# Fitting an antibody to a transposase's helices and loops

How does an antibody hold a surface that offers charged groups, amides and exposed backbone, with nonpolar side chains scattered among them? Polar groups need well-aimed partners to repay the loss of water, while nonpolar groups need a close fit. That is the problem posed by this site on a Psychrobacter transposase, whose sequence here may represent a single domain.

Target: MTKKVRTYSDEFKAEAVKKIADNNGNISATAKQLGIAMQTLSNWQNKANQGKLVGTKQYDPELMSALEEVKRLKRQLKVAEEEREILNEEG

Starting antibody Fv: VH: EVKLQESGAELVKPGASVKLSCKASGYTFTYFLMDWVKQRPGQGLEWIGNIFPLILYTNYNEKFKNKATLTVDTSSSTAYMQLSSLTSDDSAVYYCARVGSGDGNHPYGVLAFWGQGTSVTVSS VL: DIVMTQSQKFMSTSVGDRVSITCKASQNVDEYLSWYQQKPGKSPKPLIYWASKRFTGVPDRFTGSRSGTDFTLTISNVQSEDLADYFCEQNLQSPRTFGAGTKLELK

Predicted structure:
């Protein structure tokens, strides 16, 4: 049994955060108007505050690219360490 | 502790402009809406507008959109309201107020934290 | 704009009494109504949010209730420090709007 996953465009999320301000900061009422869970809308605002929500002025694509590169380099290091262990084994 | 420190009382002439300040401390300034509210003597409160410093986004009560201009200086955690073309009807106490954080008993949308108010008197 | 009407401008009471202050919204505001207390020379102090929930530090003698668009702030066992102006406010719809206030006085 496959669980349905809701996906929302980056533009929708950015506009939803602006709508909170339009509605007096009332996240509960805004979530009801948009037909989404209040926790989902709250999470989007938190991401905007951290510069992680695409389409907001606080979004920092250079920061996000650097974080992805760090993740990639960490994976590569782990693989290289495992390959080094294999080569050191006799057998 | 959240603290909103407003600028001092103003005595101004009709037709002039005044810029009021609200210095915030005790929280991350850009994360929360800042609202401005007017109170004339012996009367209730009127909402002027809000500003979301994070995205530099403002909303105004239609009644005040040609009267008030809301800005922020994020480097000093200070919100400003400029009132233009002052008349005696603009004589009031003006409050800045921050919405709640959504933690505990302070839900988003509710004006949980208030400055002490700035008195503006427009002499005719 | 949603009009918030507090029909009683003044209410007289005595220490120890129970008093009810009313506020009527001109249209549905769901539960998004707050009550504030204001003493002379002071800024408003929030008391109640979401029609019936108390802010931290507010004594339990303050209670809020709702029937449709009619909202009531009830103060049981009134104390002398409760003598103040009381305002309601809705935040469902922009602009935020406030009642004109009810001043609670001693007899």
């Amino acid at each position: 049994m496959t669980k349905k996953v809701r996906t929302y465009s980056d533009e929708f999320k950015a506009e939803a955060v602006k709508k909170i301000a339009d509605n007096n900061g009332n996240i509960s009422a805004t979530a009801k108007q948009l037909g989404i869970a209040m926790q989902t809308l709250s999470n989007w605002q938190n991401k905007a505050n951290q510069g992680k929500l695409v389409g907001t002025k606080q979004y920092d694509p250079e920061l996000m690219s650097a974080l992805e590169e760090v993740k990639r380099l960490k994976r590569q290091l782990k693989v290289a360490e495992e390959e080094r262990e294999i080569l050191n084994e006799e057998g | 502790e959240v603290k909103l420190q407003e600028s001092g009382a103003e005595l101004v002439k009709p037709g002039a402009s005044v810029k009021l300040s609200c210095k915030a401390s005790g929280y991350t300034f850009t994360y929360f809406l800042m609202d401005w509210v007017k109170q004339r003597p012996g009367q209730g409160l009127e909402w002027i507008g809000n500003i979301f410093p994070l995205i530099l986004y403002t909303n105004y009560n239609e009644k005040f959109k040609n009267k008030a201009t809301l800005t922020v200086d994020t480097s000093s955690s200070t919100a400003y309201m400029q009132l233009s073309s002052l008349t005696s009807d603009d004589s009031a106490v003006y409050y800045c107020a921050r919405v709640g954080s959504g933690d505990g008993n302070h839900p988003y949308g509710v004006l949980a934290f208030w400055g002490q108010g700035t008195s503006v008197t427009v002499s005719s | 704009d949603i009009v918030m009407t507090q029909s009683q401008k003044f209410m007289s009471t005595s220490v120890g009494d129970r008093v009810s202050i009313t506020c009527k919204a001109s249209q549905n505001v769901d539960e998004y109504l707050s009550w504030y207390q204001q003493k002379p020379g002071k800024s408003p102090k929030p008391l109640i949010y979401w029609a019936s929930k108390r802010f931290t530090g507010v004594p339990d003698r303050f209670t809020g209730s709702r029937s449709g668009t009619d909202f009531t702030l009830t103060i049981s066992n009134v104390q002398s420090e409760d003598l103040a102006d009381y305002f309601c406010e809705q935040n469902l719809q922009s602009p935020r709007t406030f009642g004109a206030g009810t001043k609670l006085e001693l007899k």

The structures and outcomes are all computed, and none comes from an assay. The prefixes H: and L: mark the antibody's heavy and light chains, and unprefixed residues belong to the target. Numbering is sequential along each chain. Each trial is compared with the parent, the best design so far.

## Trial 1: leucine in place of H:Ile55

What follows from moving this CDR-H2 side chain's branch point? The variant outperforms the starting design in silico and becomes the parent. Isoleucine only grazes Lys18 and Lys57, whereas leucine settles against the loop of Thr56, Lys57 and Gln58. That closer fit apparently outweighs the loss of H:Tyr57's packing and hydrogen bond with Asp22.

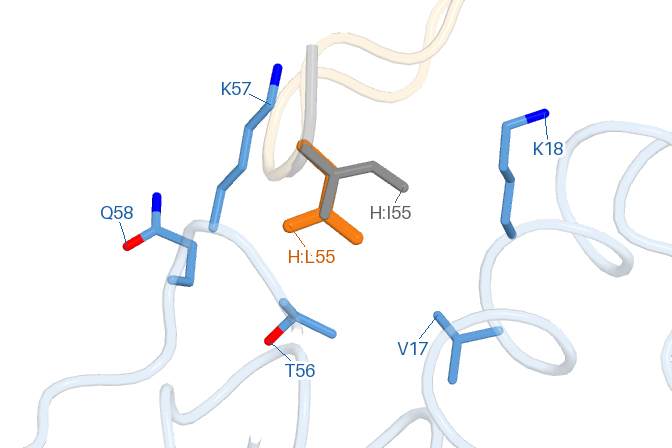
Leucine in place of H:Ile55 near Lys18, Thr56, Lys57 and Gln58, with the old side chain gray, the new one orange and target residues blue. Here and below, any dashes link polar atoms that lie close in one sampled model; only those that persist from model to model count as bonds in the text.

## Trial 2: aspartate in place of H:Tyr57, leucine in place of L:Asn91

How does the design take an acid in CDR-H2 and a hydrocarbon in CDR-L3? It is a far poorer predicted binder, and the parent stays. H:Tyr57 lies against Lys18, while L:Asn91 nestles against Asn24 and hydrogen-bonds through its backbone to Asn24 and Asn26. The variant cannot be placed reliably. Losing either the ring or the amide could be responsible.

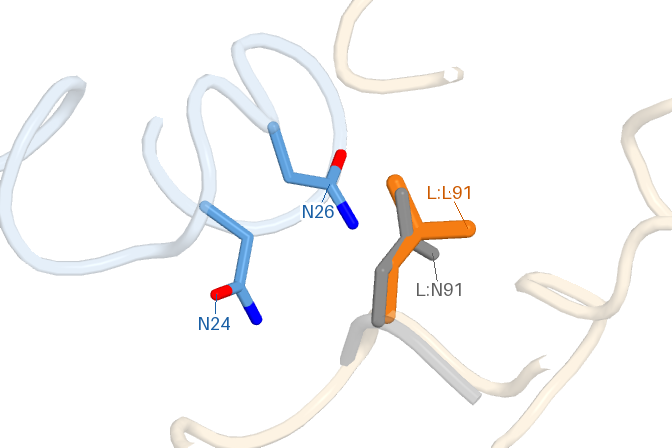
Leucine in place of L:Asn91, with Asn24 and Asn26.

## Trial 3: threonine in place of L:Asp30

Does this CDR-L1 position need its aspartate? Threonine is expected to reduce affinity sharply and is dropped. No dependable binding arrangement emerges, yet L:Asp30 has no consistent target contact in the parent, so the contacts offer no explanation. Attraction to nearby Lys32 is one possibility.

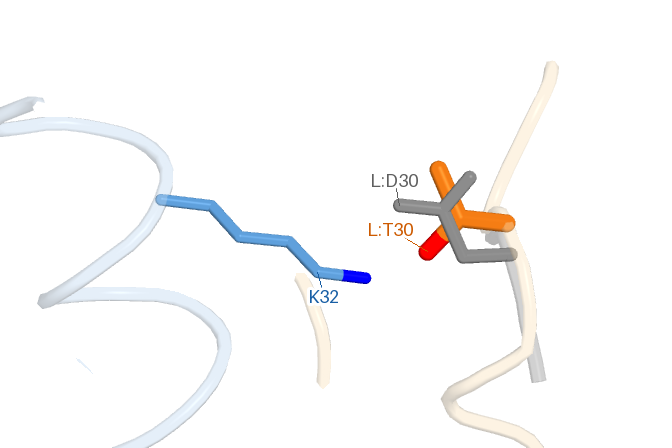
Threonine in place of L:Asp30, with Lys32.

## Trial 4: glutamine in place of H:Tyr57, alanine in place of L:Asp30

What about different replacements at these positions? The pair is greatly inferior by the score and is discarded. Its placement on the target is uncertain. Glutamine lacks the flat ring that rests on Lys18, and alanine, like threonine, removes the negative charge. Trial 3 makes the light-chain mutation a suspect, so the tyrosine's own importance remains unsettled.

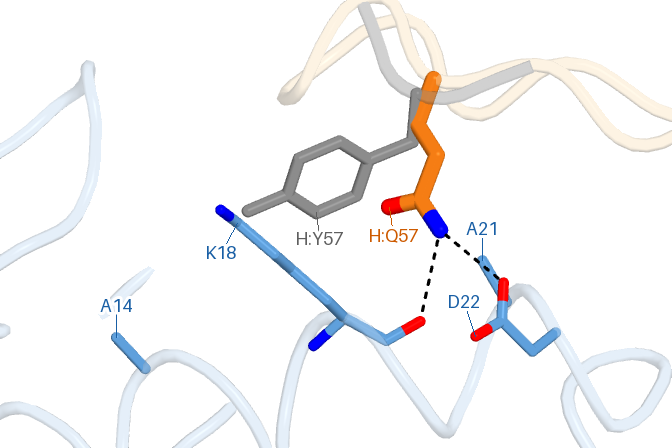
Glutamine in place of H:Tyr57, with Ala14, Lys18, Ala21 and Asp22.

## Trial 5: glutamine in place of H:Leu33, phenylalanine in place of L:Arg96

What if CDR-H1 gains polarity while CDR-L3 loses it? The variant underperforms badly in silico, leaving the parent unchanged. H:Leu33 gives helical Ala21 a nonpolar partner, and L:Arg96 lies along Asn24 and hydrogen-bonds to its backbone. Glutamine is a less natural match for a methyl group, and phenylalanine's ring cannot donate that bond. Either could explain why no convincing complex forms.

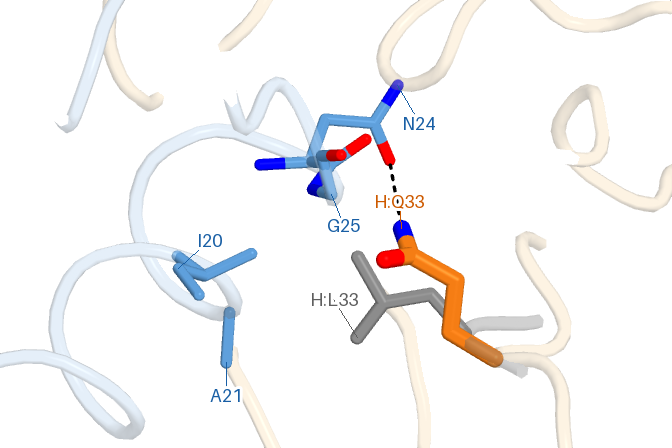
Glutamine in place of H:Leu33, with Ile20, Ala21, Asn24 and Gly25.

## Trial 6: histidine in place of H:Tyr108, isoleucine in place of L:Leu92

How do a smaller CDR-H3 ring and a rebranched CDR-L3 side chain fare? Together they give a better predicted binder, and both are carried forward. Histidine keeps tyrosine's contact with Ile27 but gives up Met38. Isoleucine, like leucine, only brushes Asn24, Asn26, Ala29 and Gln33. These contacts do not explain the gain, and neither mutation can claim it alone.

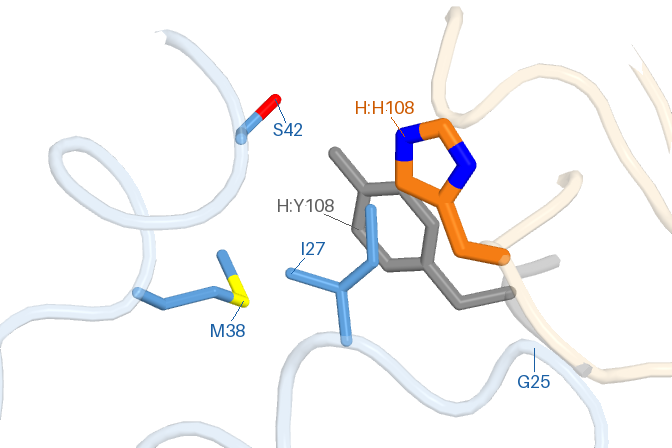
Histidine in place of H:Tyr108, with Gly25, Ile27, Met38 and Ser42.

## Trial 7: leucine in place of L:Ser94

What does a larger side chain do at this CDR-L3 position? Predicted affinity falls steeply, and serine stays. Serine makes only glancing contact with Asp22 and Asn24, while the leucine variant finds no reliable orientation. A bulky hydrocarbon may crowd these polar groups or cut them off from water.

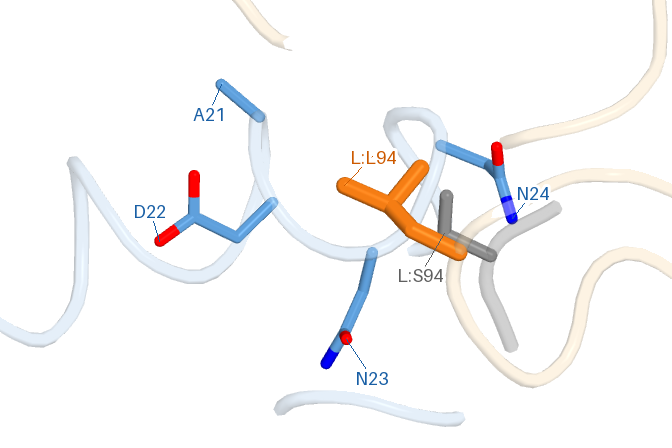
Leucine in place of L:Ser94, with Ala21, Asp22, Asn23 and Asn24.

## Trial 8: tryptophan in place of H:Leu33, glutamine in place of H:His108

What comes of adding a ring in CDR-H1 and removing one in CDR-H3? By the score, the result is far inferior, and neither mutation is kept. The parent's leucine meets Ala21 and its histidine meets Ile27, but the variant's position is unresolved. Tryptophan may be too large, or flexible glutamine may cover Ile27 poorly.

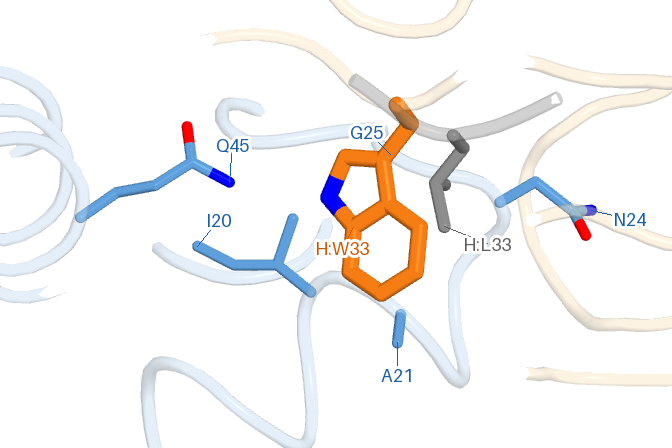
Tryptophan in place of H:Leu33, with Ile20, Ala21, Asn24, Gly25 and Gln45.

## Trial 9: lysine in place of L:Tyr32

Can lysine do this CDR-L1 tyrosine's job? The variant is a much poorer predicted binder and is set aside. Tyrosine spreads across Asn26, Ser28 and Ala29, hydrogen-bonding to Ser28, Lys32 and the backbone of Ala29. With lysine, no trustworthy complex appears. It probably cannot replace that broad surface, and its charge may repel the target's Lys32.

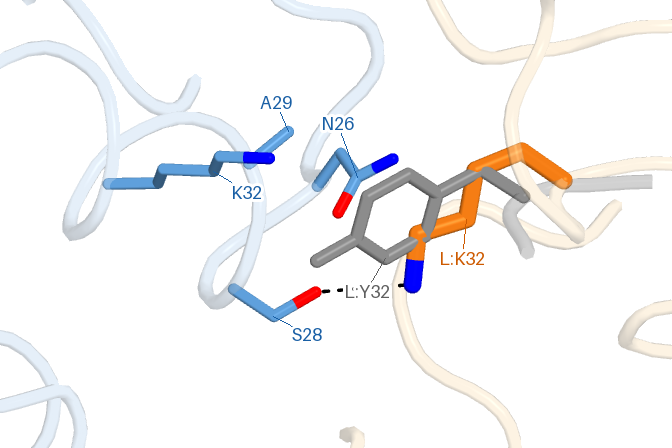
Lysine in place of L:Tyr32, with the target's Asn26, Ser28, Ala29 and Lys32.

## Trial 10: arginine in place of H:His108

How does a long, charged side chain fare here in CDR-H3? It underperforms in silico, so histidine remains. Arginine keeps the contact with Ile27 and adds a hydrogen bond to Asn46. That bond may not repay the cost of immobilizing a flexible chain and partly shielding its charge from water.

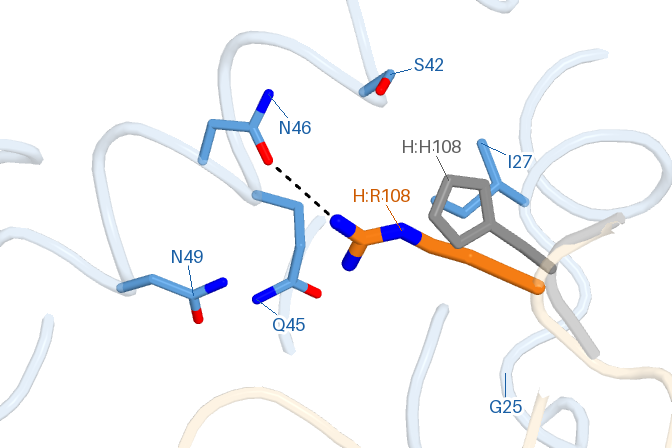
Arginine in place of H:His108, with Ile27, Ser42, Gln45 and Asn46.

## Trial 11: phenylalanine in place of H:Leu33, glutamine in place of H:Gly109

Is there room to enlarge both residues? The pair is expected to reduce affinity greatly and is not adopted. In the parent, H:Leu33 touches Ala21 and H:Gly109 forms a backbone-to-backbone hydrogen bond with Gly25. The variant yields no credible arrangement. A side chain at H:109 could obstruct that close approach, though phenylalanine could also be at fault.

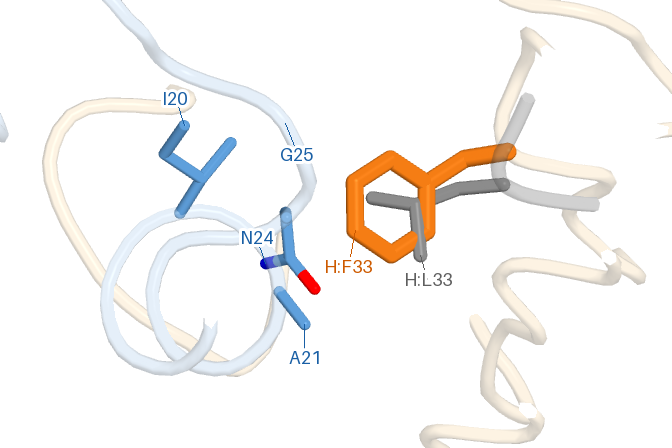
Phenylalanine in place of H:Leu33, with Ile20, Ala21, Asn24 and Gly25.

## Trial 12: valine in place of H:Asn59, phenylalanine in place of H:His108

What happens when both positions turn nonpolar? The design underperforms heavily in silico, and the parent stands. Valine touches Ala21 but cannot make asparagine's hydrogen bond to its backbone, while phenylalanine still meets Ile27. Elsewhere, H:Tyr57 regains Asp22 and L:Asp30 forms a salt bridge with Lys32, but L:Tyr32 loses its bond to the Ala29 backbone. An unsatisfied backbone group at Ala21 is a plausible cost, although neither mutation is tested alone.

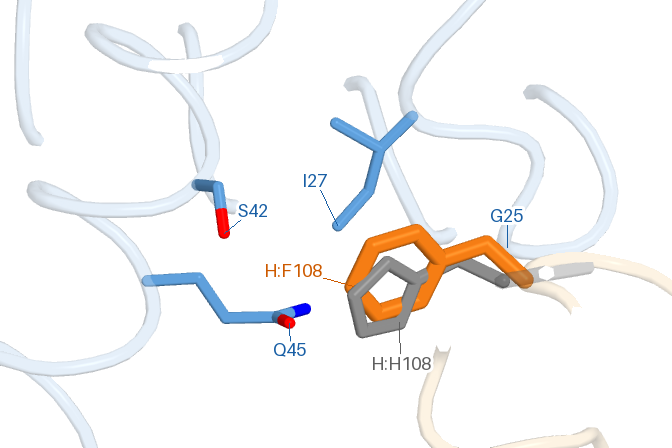
Phenylalanine in place of H:His108, with Gly25, Ile27, Ser42 and Gln45.

## Trial 13: phenylalanine in place of H:Leu54

How does an aromatic ring compare with this CDR-H2 leucine? It makes a poorer predicted binder, so leucine is retained. Phenylalanine preserves the packing with Asn49 and Gln58 and the backbone hydrogen bond to Gln58, and it also reaches Ala48. The contacts leave the decline unexplained, but they show that touching more residues guarantees nothing.

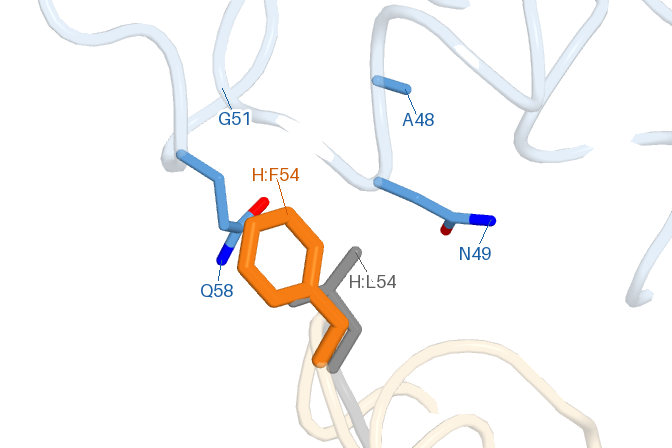
Phenylalanine in place of H:Leu54, with Ala48, Asn49, Gly51 and Gln58.

## Trial 14: isoleucine in place of L:Ser94

Does isoleucine behave differently from leucine here? It too is far inferior by the score, and serine stays. Again, serine's light contact with Asp22 and Asn24 gives way to an uncertain complex. Similar results from both isomers suggest that bulk or lost polarity matters more than branching.

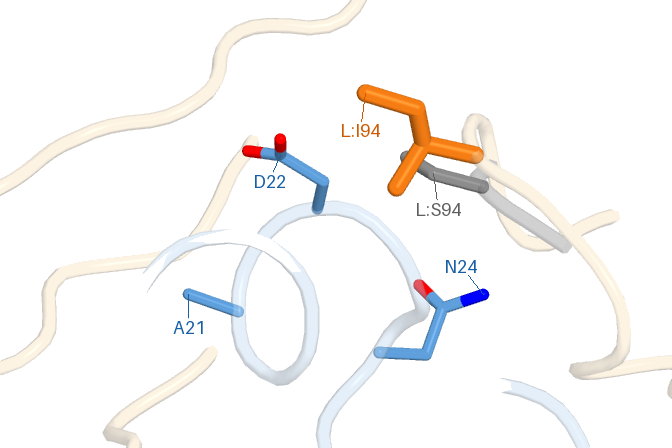
Isoleucine in place of L:Ser94, with Ala21, Asp22 and Asn24.

## Trial 15: serine in place of H:Asn50, arginine in place of H:Gly109

What results from shrinking a CDR-H2 residue and enlarging one in CDR-H3? Expected affinity drops sharply, and both mutations are discarded. In this parent, H:Asn50 only skims Ala21 and Asn24, while H:Gly109 bonds to the Gly25 backbone. The variant cannot be positioned with confidence. As in trial 11, crowding at the glycine is plausible, but the accompanying mutation prevents a firm verdict.

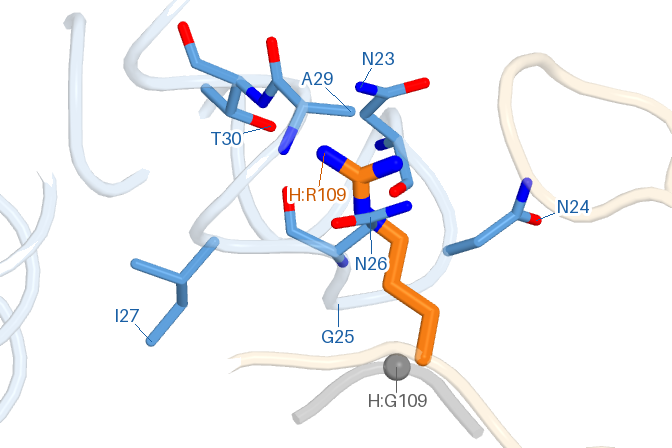
Arginine in place of H:Gly109, laid onto the parent's pose, with Asn24, Gly25, Asn26 and Ile27.

## Trial 16: leucine in place of H:Val99

How much can one extra carbon matter in CDR-H3? The variant is a far poorer predicted binder, and valine remains. Valine hardly reaches Asn24, whereas leucine presses against Gly25, and H:Tyr57 loses contact with Ala21. The added bulk may nudge the target out of its seat.

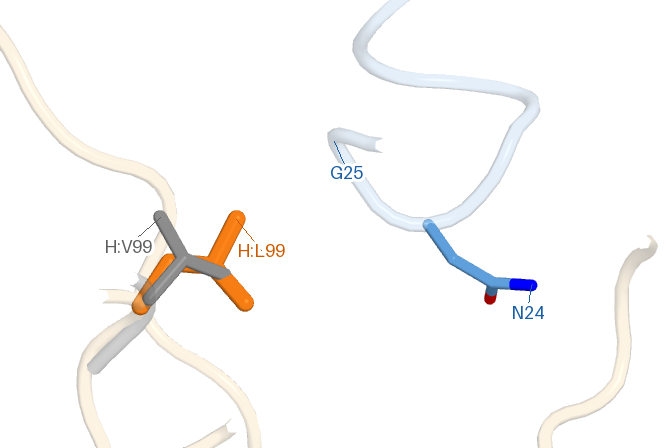
Leucine in place of H:Val99, with Asn24 and Gly25.

## Trial 17: phenylalanine in place of L:Tyr32

What is this tyrosine's hydroxyl worth? The variant performs about equally in silico, and the parent is kept. Phenylalanine still covers Asn26, Ser28 and Ala29 but loses the hydrogen bonds, while L:Asp30 gains a salt bridge with Lys32. Taken with trial 9, this suggests that the ring matters most, though the salt bridge may be compensating.

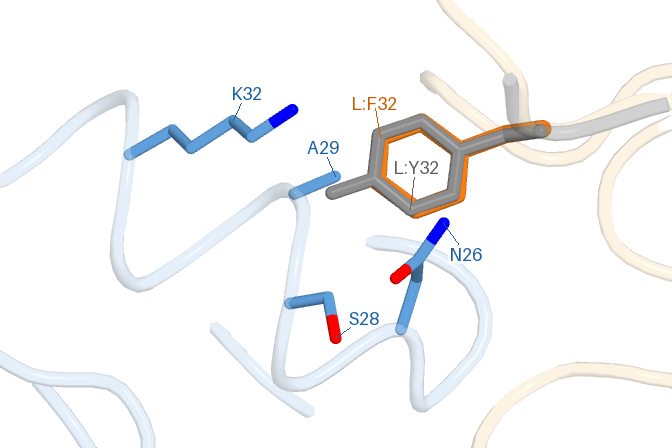
Phenylalanine in place of L:Tyr32, with the target's Asn26, Ser28, Ala29 and Lys32.

## Trial 18: glutamine in place of H:Phe52, leucine in place of H:Gly102

What follows from removing a CDR-H2 ring and adding a CDR-H3 side chain? The pair is expected to enhance affinity, and both are kept. Phenylalanine only grazes Ala21, Gln45 and Asn49, and glutamine just Asn49. Glycine has no lasting contact, but leucine lies against Ile27 and Met38.

Elsewhere, H:Asn59 gains contact with Asp22, and H:His108 meets Asn26 and hydrogen-bonds to the Ile27 backbone. L:Glu31 loses its salt bridge with Lys32, and L:Tyr32 its bonds to Lys32 and Ala29. Covering the nonpolar patch is a likely benefit, but the mutations' contributions cannot be separated.

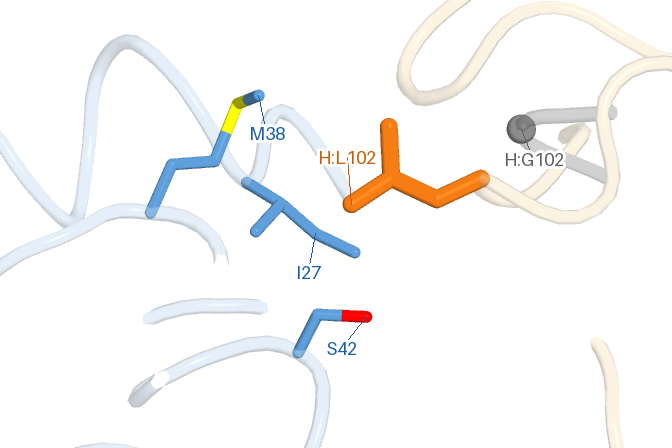
Leucine in place of H:Gly102, with Ile27, Met38 and Ser42.

## The resulting design

The trial 18 variant is the best overall, carrying H:Gln52, H:Leu55, H:Leu102, H:His108 and L:Ile92. It far outperforms the starting design in silico, although its modelled interface is only moderately confident.

Final sequence: VH: EVKLQESGAELVKPGASVKLSCKASGYTFTYFLMDWVKQRPGQGLEWIGNIQPLLLYTNYNEKFKNKATLTVDTSSSTAYMQLSSLTSDDSAVYYCARVGSLDGNHPHGVLAFWGQGTSVTVSS VL: DIVMTQSQKFMSTSVGDRVSITCKASQNVDEYLSWYQQKPGKSPKPLIYWASKRFTGVPDRFTGSRSGTDFTLTISNVQSEDLADYFCEQNIQSPRTFGAGTKLELK

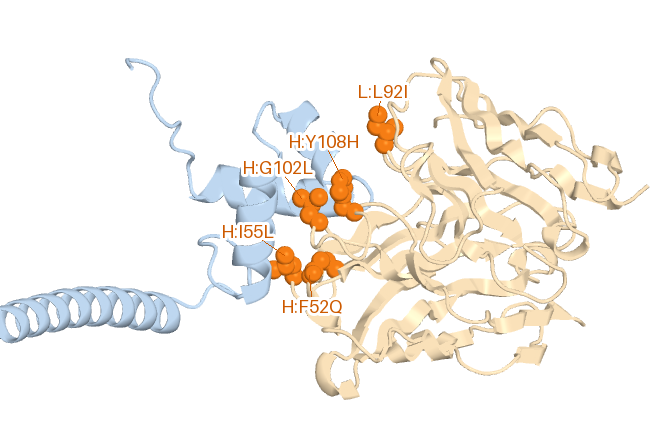
The final complex, with the target pale blue, the binder pale orange and side chains that differ from the start as orange spheres.

## What this target wants from a binder

The predictions favor close backbone pairing around the loop from Asn24 to Asn26, supplied by H:Gly109, L:Asn91, L:Gln93 and the hydrogen-bonding side chain of L:Arg96. At Ala21, they favor the amides of H:Asn50 and H:Asn59 for the backbone and H:Leu33 for the methyl group. Several of these are changed only in pairs, and L:Gln93 not at all, so their individual roles are inferred.

Around this core, the favored design places leucines at H:54 and H:55 toward the Gln58 loop, and H:Leu102 and H:His108 over Ile27. H:Tyr57 covers Lys18 and Ala21, and H:Tyr31 meets Asn49. An aromatic ring suits L:32, and an acid suits L:30, which pairs with Lys32 in the final model.

The predictions argue against larger hydrocarbons at L:94 and H:99, phenylalanine at H:54, positive side chains at L:32 and H:108 and, less certainly, any side chain at H:109. They favor nonpolar contacts that leave the fit around the polar loop undisturbed.